# Binding the helix and strand face of dynein light chain roadblock-type 1

The target, dynein light chain roadblock-type 1, is a small subunit of the cytoplasmic dynein motor. The site addressed here sets several chemical demands side by side. Target residues Leu8 and Ile20 offer a greasy surface, but Glu5, Lys9 and Lys31 place charges around it. The strand residues Ile30 and Ser32 present backbone groups that want hydrogen-bonding partners, and Asn36, Thr39 and Thr40 add a more polar region. A binder must cover the greasy part without leaving the charged and polar groups poorly matched.

Target sequence: MAEVEETLKRLQSQKGVQGIIVVNTEGIPIKSTMDNPTTTQYASLMHSFILKARSTVRDIDPQNDLTFLRIRSKKNEIMVAPDKDYFLIVIQNPTE

The binder is a nanobody, numbered sequentially along the chain shown.

Starting nanobody: QVQLVESGGGLVQAGGSLRLSCAASESLSSINEMGWFRQAPGPEREFVATINLRNGSTYYRNSVKGRFTISRDNAKNTVYLQMNNMKPEDTAVYYCAAAVESDYYPGWFDYYWGQGTQVTVSS

This is the structural model for those sequences.
Amino acid sequence: MAEVEETLKRLQSQKGVQGIIVVNTEGIPIKSTMDNPTTTQYASLMHSFILKARSTVRDIDPQNDLTFLRIRSKKNEIMVAPDKDYFLIVIQNPTE
Amino acid sequence: QVQLVESGGGLVQAGGSLRLSCAASESLSSINEMGWFRQAPGPEREFVATINLRNGSTYYRNSVKGRFTISRDNAKNTVYLQMNNMKPEDTAVYYCAAAVESDYYPGWFDYYWGQGTQVTVSS
């Protein structure tokens, strides 16, 4: 967790970051900069989405694996990355 | 580290009531927010109710408003979920969660979860 905390500290200091959520492999939030309802909503939805994205990448090429997912919308960008034993969810401004 | 132990789950007939308890291993004054979440068969854990332990504000999922009430007892380090007029769709494993602000990084919350208690509503 110390390595995770240092990474989170660097990401939180980046311009345009609205929030950061750490979710375990079961989709349960373990750390967040956002309120509880928001954290739980993002964790649940993004966990389901990234699992499907990983299976899609592997179904297309079994020797491949998803490393990063980015969803850009009118109001924000959601980045989801697996990192060892968790998923990192970053919500940021859509620019830059 | 905060440990959470849920109790009070069980079988209830539709229209009946249950009261869930979540005992925390630490004083509620050291916890920012506690809440209840539930998971029916399926992949997703859904929000039910939360209470902000600093100011007492409560929030509810729309489908349980007016039927469920979250409350606390600071002397027992316990948060309750009173569930009235229960429906079969309330059937789930109910989880207690606590958010604690990090001493080291202001604005960050660490989340702690109980192991869950089964609630089954028969028709």

Everything below, structures and outcomes alike, was computed by a model that judges interfaces; nothing was measured in the laboratory.

In the starting model, the third binding loop (CDR3) did much of the work. Binder Trp108 covered Leu8, Gln12, Ile20 and the Lys31 to Thr33 stretch, Asp110 formed a salt bridge with Lys31, and Tyr111 lay against Ile30, Asn36 and Thr39. The backbones of binder Phe109 and Tyr111 paired with those of target Ser32 and Ile30. Framework residues Phe37, Glu44, Arg45 and Trp113 extended the contact.

## D110S

The first step replaced the acidic Asp110 in CDR3 with serine. The predicted effect was negative, and the parent stayed unchanged. Asp110 had formed a salt bridge with target Lys31; the model did not place Ser110 reliably enough to read new contacts. Serine is shorter and uncharged, so it probably answered Lys31 less well.

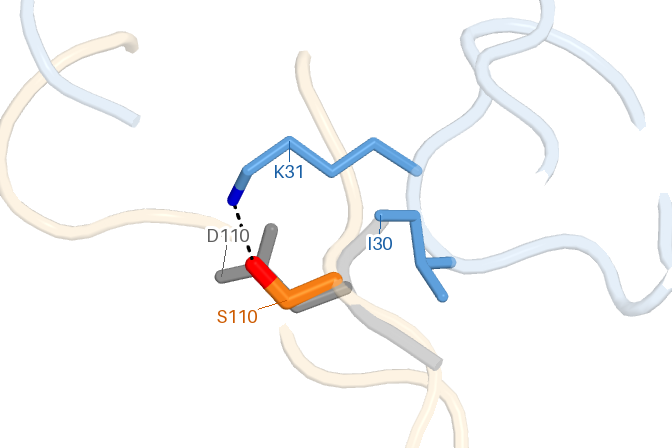
Close-up of D110S with target residues Ile30 and Lys31; the old side chain is gray, the new one orange and the target blue. The close-ups each come from a single predicted structure, whose polar contacts are dashed; only those that persist from model to model count as bonds in the text.

## D110K

At the same position, this substitution put lysine in place of aspartate. Predicted binding was weaker than the parent's, so Asp110 was retained. The salt bridge to target Lys31 could not survive the change of sign, although the position of Lys110 itself was uncertain. Two positive charges in this neighbourhood would be expected to repel, a plausible reason for the loss.

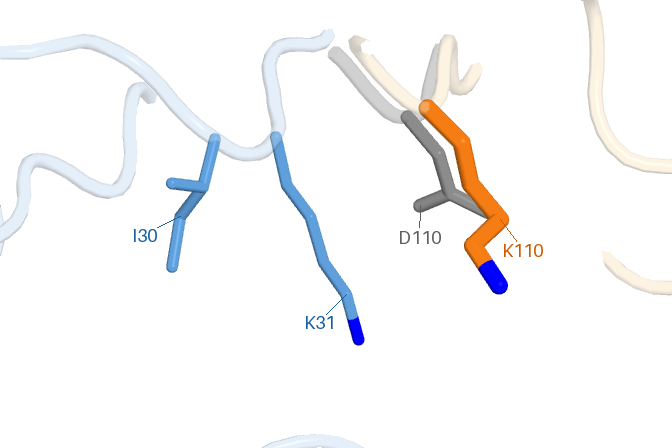
Close-up of D110K with target residues Ile30 and Lys31.

## W108K

Here the large aromatic Trp108, in the middle of CDR3, became lysine. The modelled interface deteriorated, and the step was not carried forward. Trp108 had spread over target Leu8, Gln12, Ile20, Lys31, Ser32 and Thr33, with a hydrogen bond to Gln12. No dependable placement emerged for Lys108. A charged side chain is likely a poor replacement on a surface that includes Leu8 and Ile20.

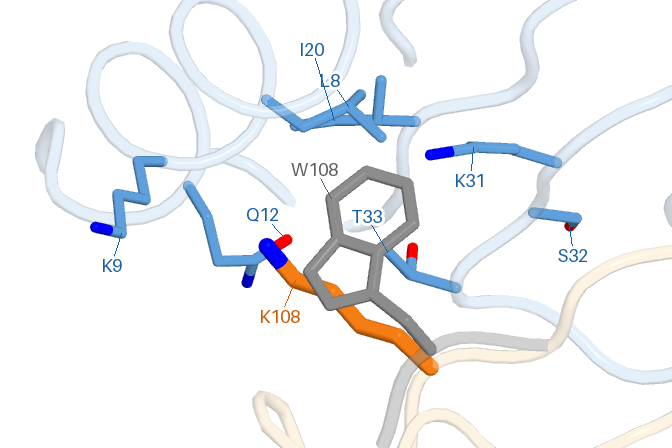
Close-up of W108K with target residues Leu8, Lys9, Gln12, Ile20, Lys31, Ser32 and Thr33.

## Y111E

This step exchanged Tyr111, near the end of CDR3, for glutamate. Predicted affinity decreased, leaving the parent as it was. The tyrosine had rested against target Ile30, Asn36 and Thr39, while its backbone paired with that of Ile30. The contacts of Glu111 could not be assigned with confidence. Losing the aromatic ring probably cost contact with Ile30 that a charged side chain could not restore.

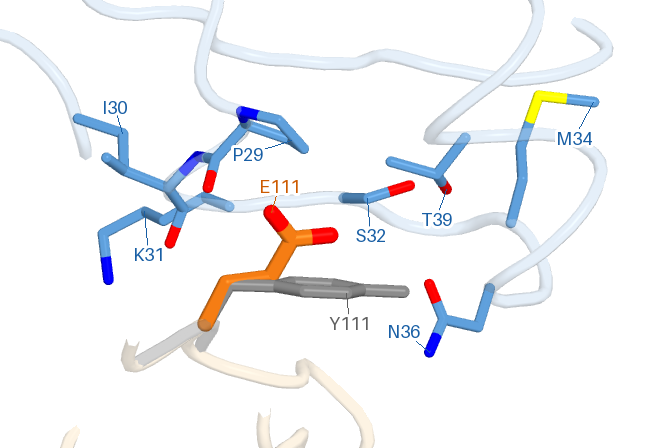
Close-up of Y111E, laid onto the earlier design's pose, with target residues Pro29, Ile30, Lys31, Ser32, Met34, Asn36 and Thr39.

## W108H

Position 108 was revisited with histidine, a smaller and more polar aromatic residue. Against the parent, predicted binding was weaker, and Trp108 remained. The tryptophan's broad contact, from target Leu8 and Ile20 across to Thr33, had no clearly modelled successor. Histidine's polarity may suit the greasy part of this surface poorly; its being aromatic was not enough to preserve the prediction.

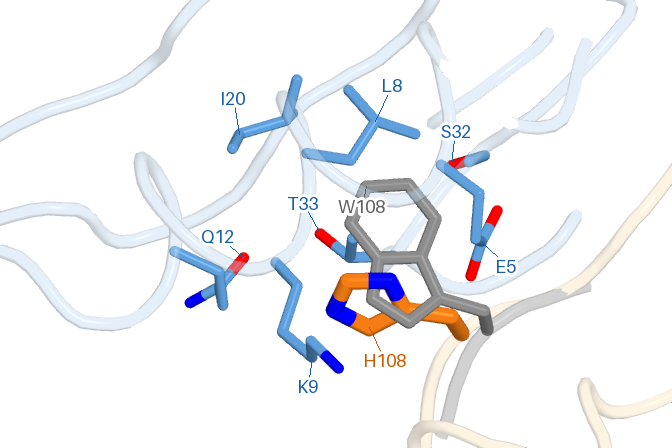
Close-up of W108H with target residues Glu5, Leu8, Lys9, Gln12, Ile20, Ser32 and Thr33.

## W108L

Leucine then replaced Trp108, exchanging a broad aromatic side chain for a compact aliphatic one. The modelled interface improved, and W108L became the new parent. Leu108 kept contact with target Leu8 but gave up the tryptophan's wider coverage and its hydrogen bond to Gln12. Binder Asp110 also came near Glu5, an unfavourable pairing of like charges. The contacts therefore do not explain the gain; a compact greasy side chain may simply fit this spot better.

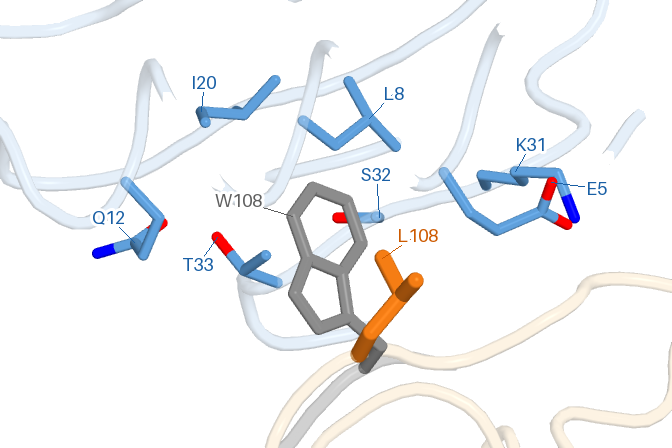
Close-up of W108L with target residues Glu5, Leu8, Gln12, Ile20, Lys31, Ser32 and Thr33.

## Y104R

On the Leu108 parent, this step changed Tyr104 in CDR3 to arginine. Predicted affinity was essentially unchanged, and the parent was kept. Tyr104 had rested against target Glu5; Arg104 made only light contact with Glu5 and Glu6. Elsewhere, binder Tyr105 now met Glu5 and Leu108 reached Lys31. The opposite charge brought no clear predicted benefit, perhaps because Arg104 engaged the acidic residues so loosely.

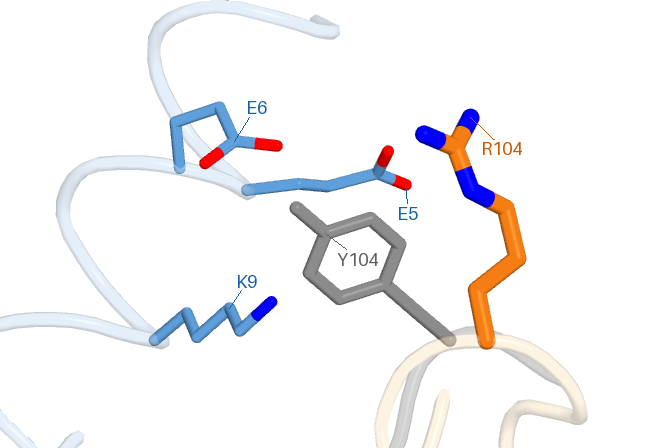
Close-up of Y104R with target residues Glu5, Glu6 and Lys9.

## Y104D

The same tyrosine was next replaced by aspartate, giving the position a negative charge. The prediction barely moved, so Tyr104 stayed. Its contact with target Glu5 disappeared, and Asp104 found no lasting partner. Tyr105 again met Glu5 and Leu108 again reached Lys31, while Tyr111 lost a hydrogen bond to Asn36. That arginine and aspartate scored alike suggests the side chain at 104 mattered little in this parent.

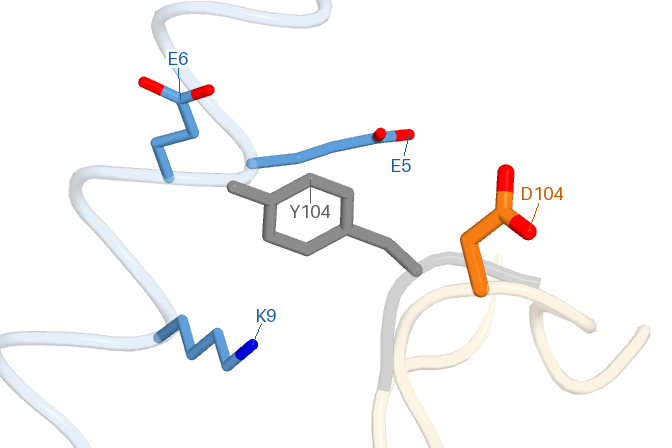
Close-up of Y104D with target residues Glu5, Glu6 and Lys9.

## Y111T

This substitution traded Tyr111 for threonine, which is smaller and not aromatic. The predicted effect was negative, and the parent did not change. In the Leu108 parent, Tyr111 touched target Ile30, Lys31, Ser32 and Asn36, with a hydrogen bond to Asn36 and backbone pairing at Ile30. Thr111 could not be located with certainty. Like glutamate before it, threonine lacks the ring that probably supplied much of this contact.

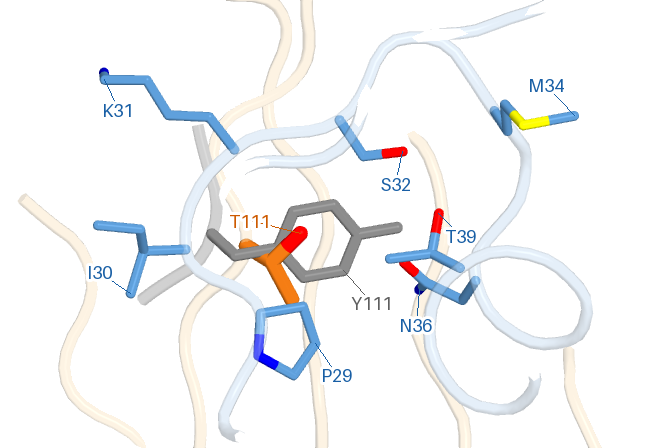
Close-up of Y111T with target residues Pro29, Ile30, Lys31, Ser32, Met34, Asn36 and Thr39.

## E33Y

In the first binding loop (CDR1), Glu33 became tyrosine. Predicted binding was stronger, and the substitution joined Leu108 in a new parent. Both the old and the new side chain lay against target Asn36, so the partner did not change. Binder Thr50 gained a hydrogen bond to Asn36. An uncharged aromatic surface may suit this contact better than a carboxylate.

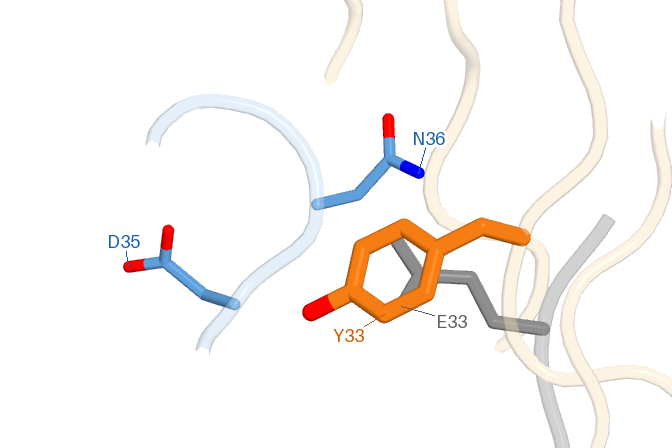
Close-up of E33Y with target residues Asp35 and Asn36.

## L108F

With Tyr33 in place, Leu108 was replaced by phenylalanine. The modelled interface deteriorated, and leucine was retained. Leu108 had touched target Leu8, Ser32 and Thr33; Phe108 lost Ser32 but reached Gln12, Ile20 and Lys31. Wider contact did not bring a better prediction, so the contacts leave the result unexplained. It is consistent with a preference for a compact aliphatic side chain over an aromatic one here.

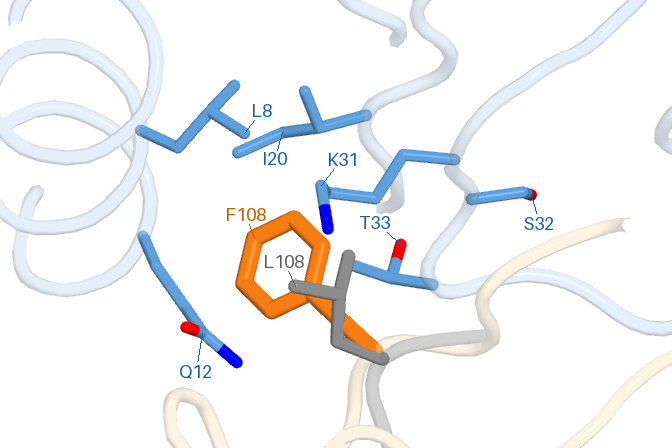
Close-up of L108F with target residues Leu8, Gln12, Ile20, Lys31, Ser32 and Thr33.

## Y104H

Position 104 now received histidine in place of tyrosine. There was no clear shift in predicted affinity, and the parent was left alone. Tyr104 had only grazed target Lys9, and His104 only grazed Glu5. With so little contact on either side of the exchange, a flat result is unsurprising and agrees with the earlier arginine and aspartate variants.

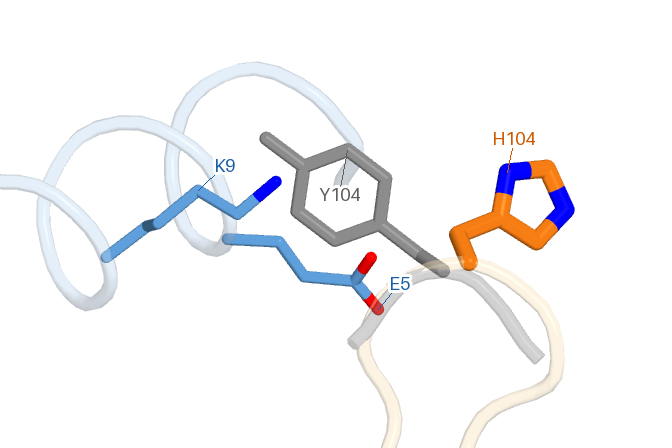
Close-up of Y104H with target residues Glu5 and Lys9.

## G107D

This step gave Gly107, next to Leu108 in CDR3, an acidic side chain. Predicted binding was weaker, and glycine was kept. Gly107 had lightly touched target Ser32 and Thr33; Asp107 did the same and added a slight contact with Met34. These small differences do not account for the decrease. One possibility is that the added size and charge were unwelcome in this part of the loop.

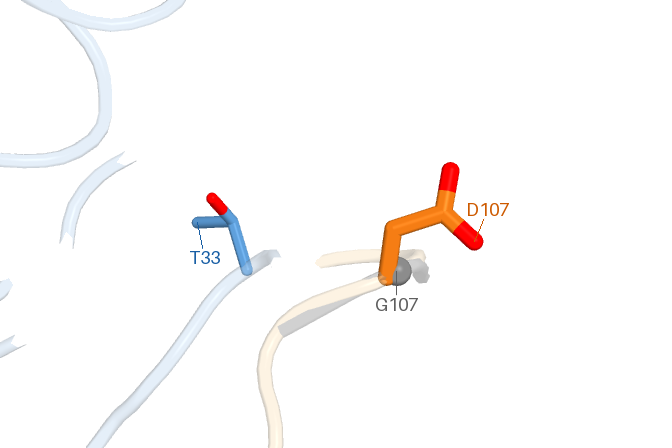
Close-up of G107D with target residue Thr33.

## D110F

Asp110 was here exchanged for phenylalanine, replacing an acid with a large hydrophobic ring. The predicted effect was strongly negative, and the parent stood. The salt bridge to target Lys31 was gone; Phe110 instead lay against Glu5 and Lys31, and the whole nanobody shifted on the target. A greasy ring between charged residues probably could not replace a polar partner, though the shift prevents assigning the loss to that contact alone.

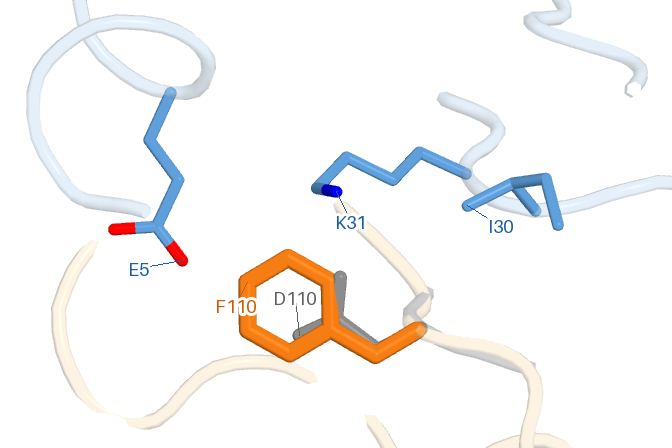
Close-up of D110F with target residues Glu5, Ile30 and Lys31.

## A99L

At the start of CDR3, Ala99 became leucine. The predicted improvement was large, and A99L was added to the parent alongside Leu108 and Tyr33. Ala99 had made no lasting target contact, and Leu99 only lightly touched Asn36. The nanobody, however, settled differently: binder Phe37 and Phe47 now met Asn36, and Glu44 met Ser44. In exchange, Tyr33 and Thr50 lost their contacts with Asn36, and Tyr59 lost Pro37. The benefit probably came through this new placement, favoured by a larger hydrophobic side chain, more than through Leu99's own contact.

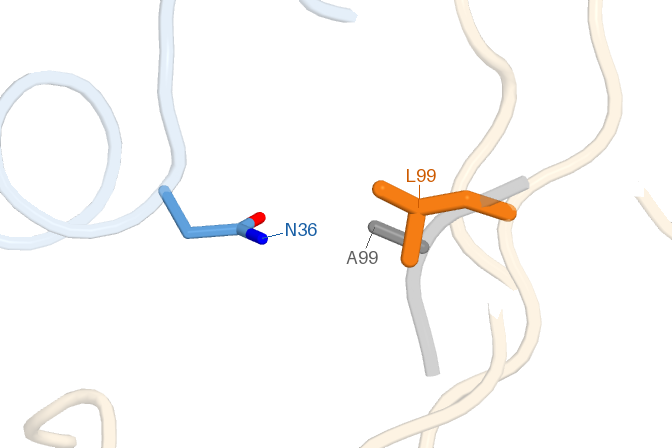
Close-up of A99L with target residue Asn36.

## D110N

In the repositioned parent, Asp110 was replaced by asparagine, similar in size but neutral. Predicted affinity held steady, and aspartate was kept. Asp110 had combined a salt bridge to target Lys31 with an unfavourable closeness to Glu5. Asn110 hydrogen-bonded to both. Losing the attraction to Lys31 may have been offset by relief from the like charge at Glu5.

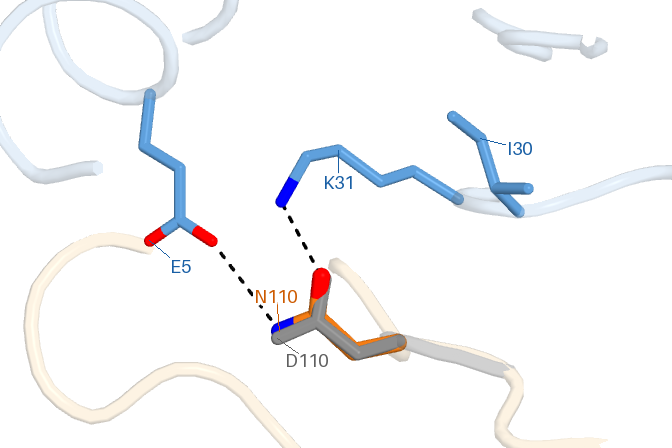
Close-up of D110N with target residues Glu5, Ile30 and Lys31.

## The final design

The overall best design was the parent carrying W108L + E33Y + A99L, with a large predicted improvement over the starting nanobody.

Final nanobody: QVQLVESGGGLVQAGGSLRLSCAASESLSSINYMGWFRQAPGPEREFVATINLRNGSTYYRNSVKGRFTISRDNAKNTVYLQMNNMKPEDTAVYYCAALVESDYYPGLFDYYWGQGTQVTVSS

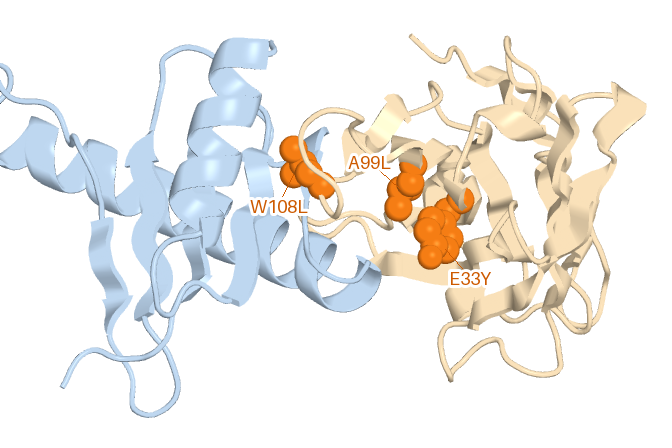
The whole final complex, with the target pale blue, the binder pale orange and the side chains that differ from the start shown as orange spheres.

## What this target wants from a binder

The predictions favor a compact aliphatic residue at binder position 108. Leucine outperformed tryptophan and phenylalanine in direct comparisons, while lysine and histidine fell below tryptophan. In the final model, Leu108 met target Lys31, Ser32 and Thr33, and neighbouring Tyr105 covered Leu8, Lys9, Gln12 and Thr33. Wider contact at 108 was not a reliable guide to a better prediction.

Position 111 favors tyrosine, which combined contact along Ile30 to Ser32 with a hydrogen bond to Asn36; glutamate and threonine were both worse. At 110, facing Lys31 and Glu5, the side chain should be polar and about the size of aspartate. Aspartate and asparagine were nearly equal in the final background, whereas serine, lysine and especially phenylalanine were unfavorable in earlier ones.

Leucine at 99 is worth keeping for its apparent effect on the nanobody's placement, though no other large residue was tried there. Tyrosine at 33 helped when introduced, but its contact with Asn36 later disappeared, so its value in the final design is less certain. Glycine was preferred to aspartate at 107. Position 104 tolerated arginine, aspartate and histidine, but only before the nanobody shifted; in the final model Tyr104 lay against Glu5 and Glu6, and its backbone hydrogen-bonded to Lys9, so that freedom may no longer hold.

The framework also deserves protection. Phe37 and Phe47 met Asn36, Arg45 met Ile28, and Trp113 met Ile28 and Pro29. None of these was varied, so their importance is inferred from the model alone. Overall, the predictions favor compact greasy contact near the strand, an aromatic residue at 111 and a polar partner for Lys31, and they advise against placing a positive charge or a bulky hydrophobic ring at 110.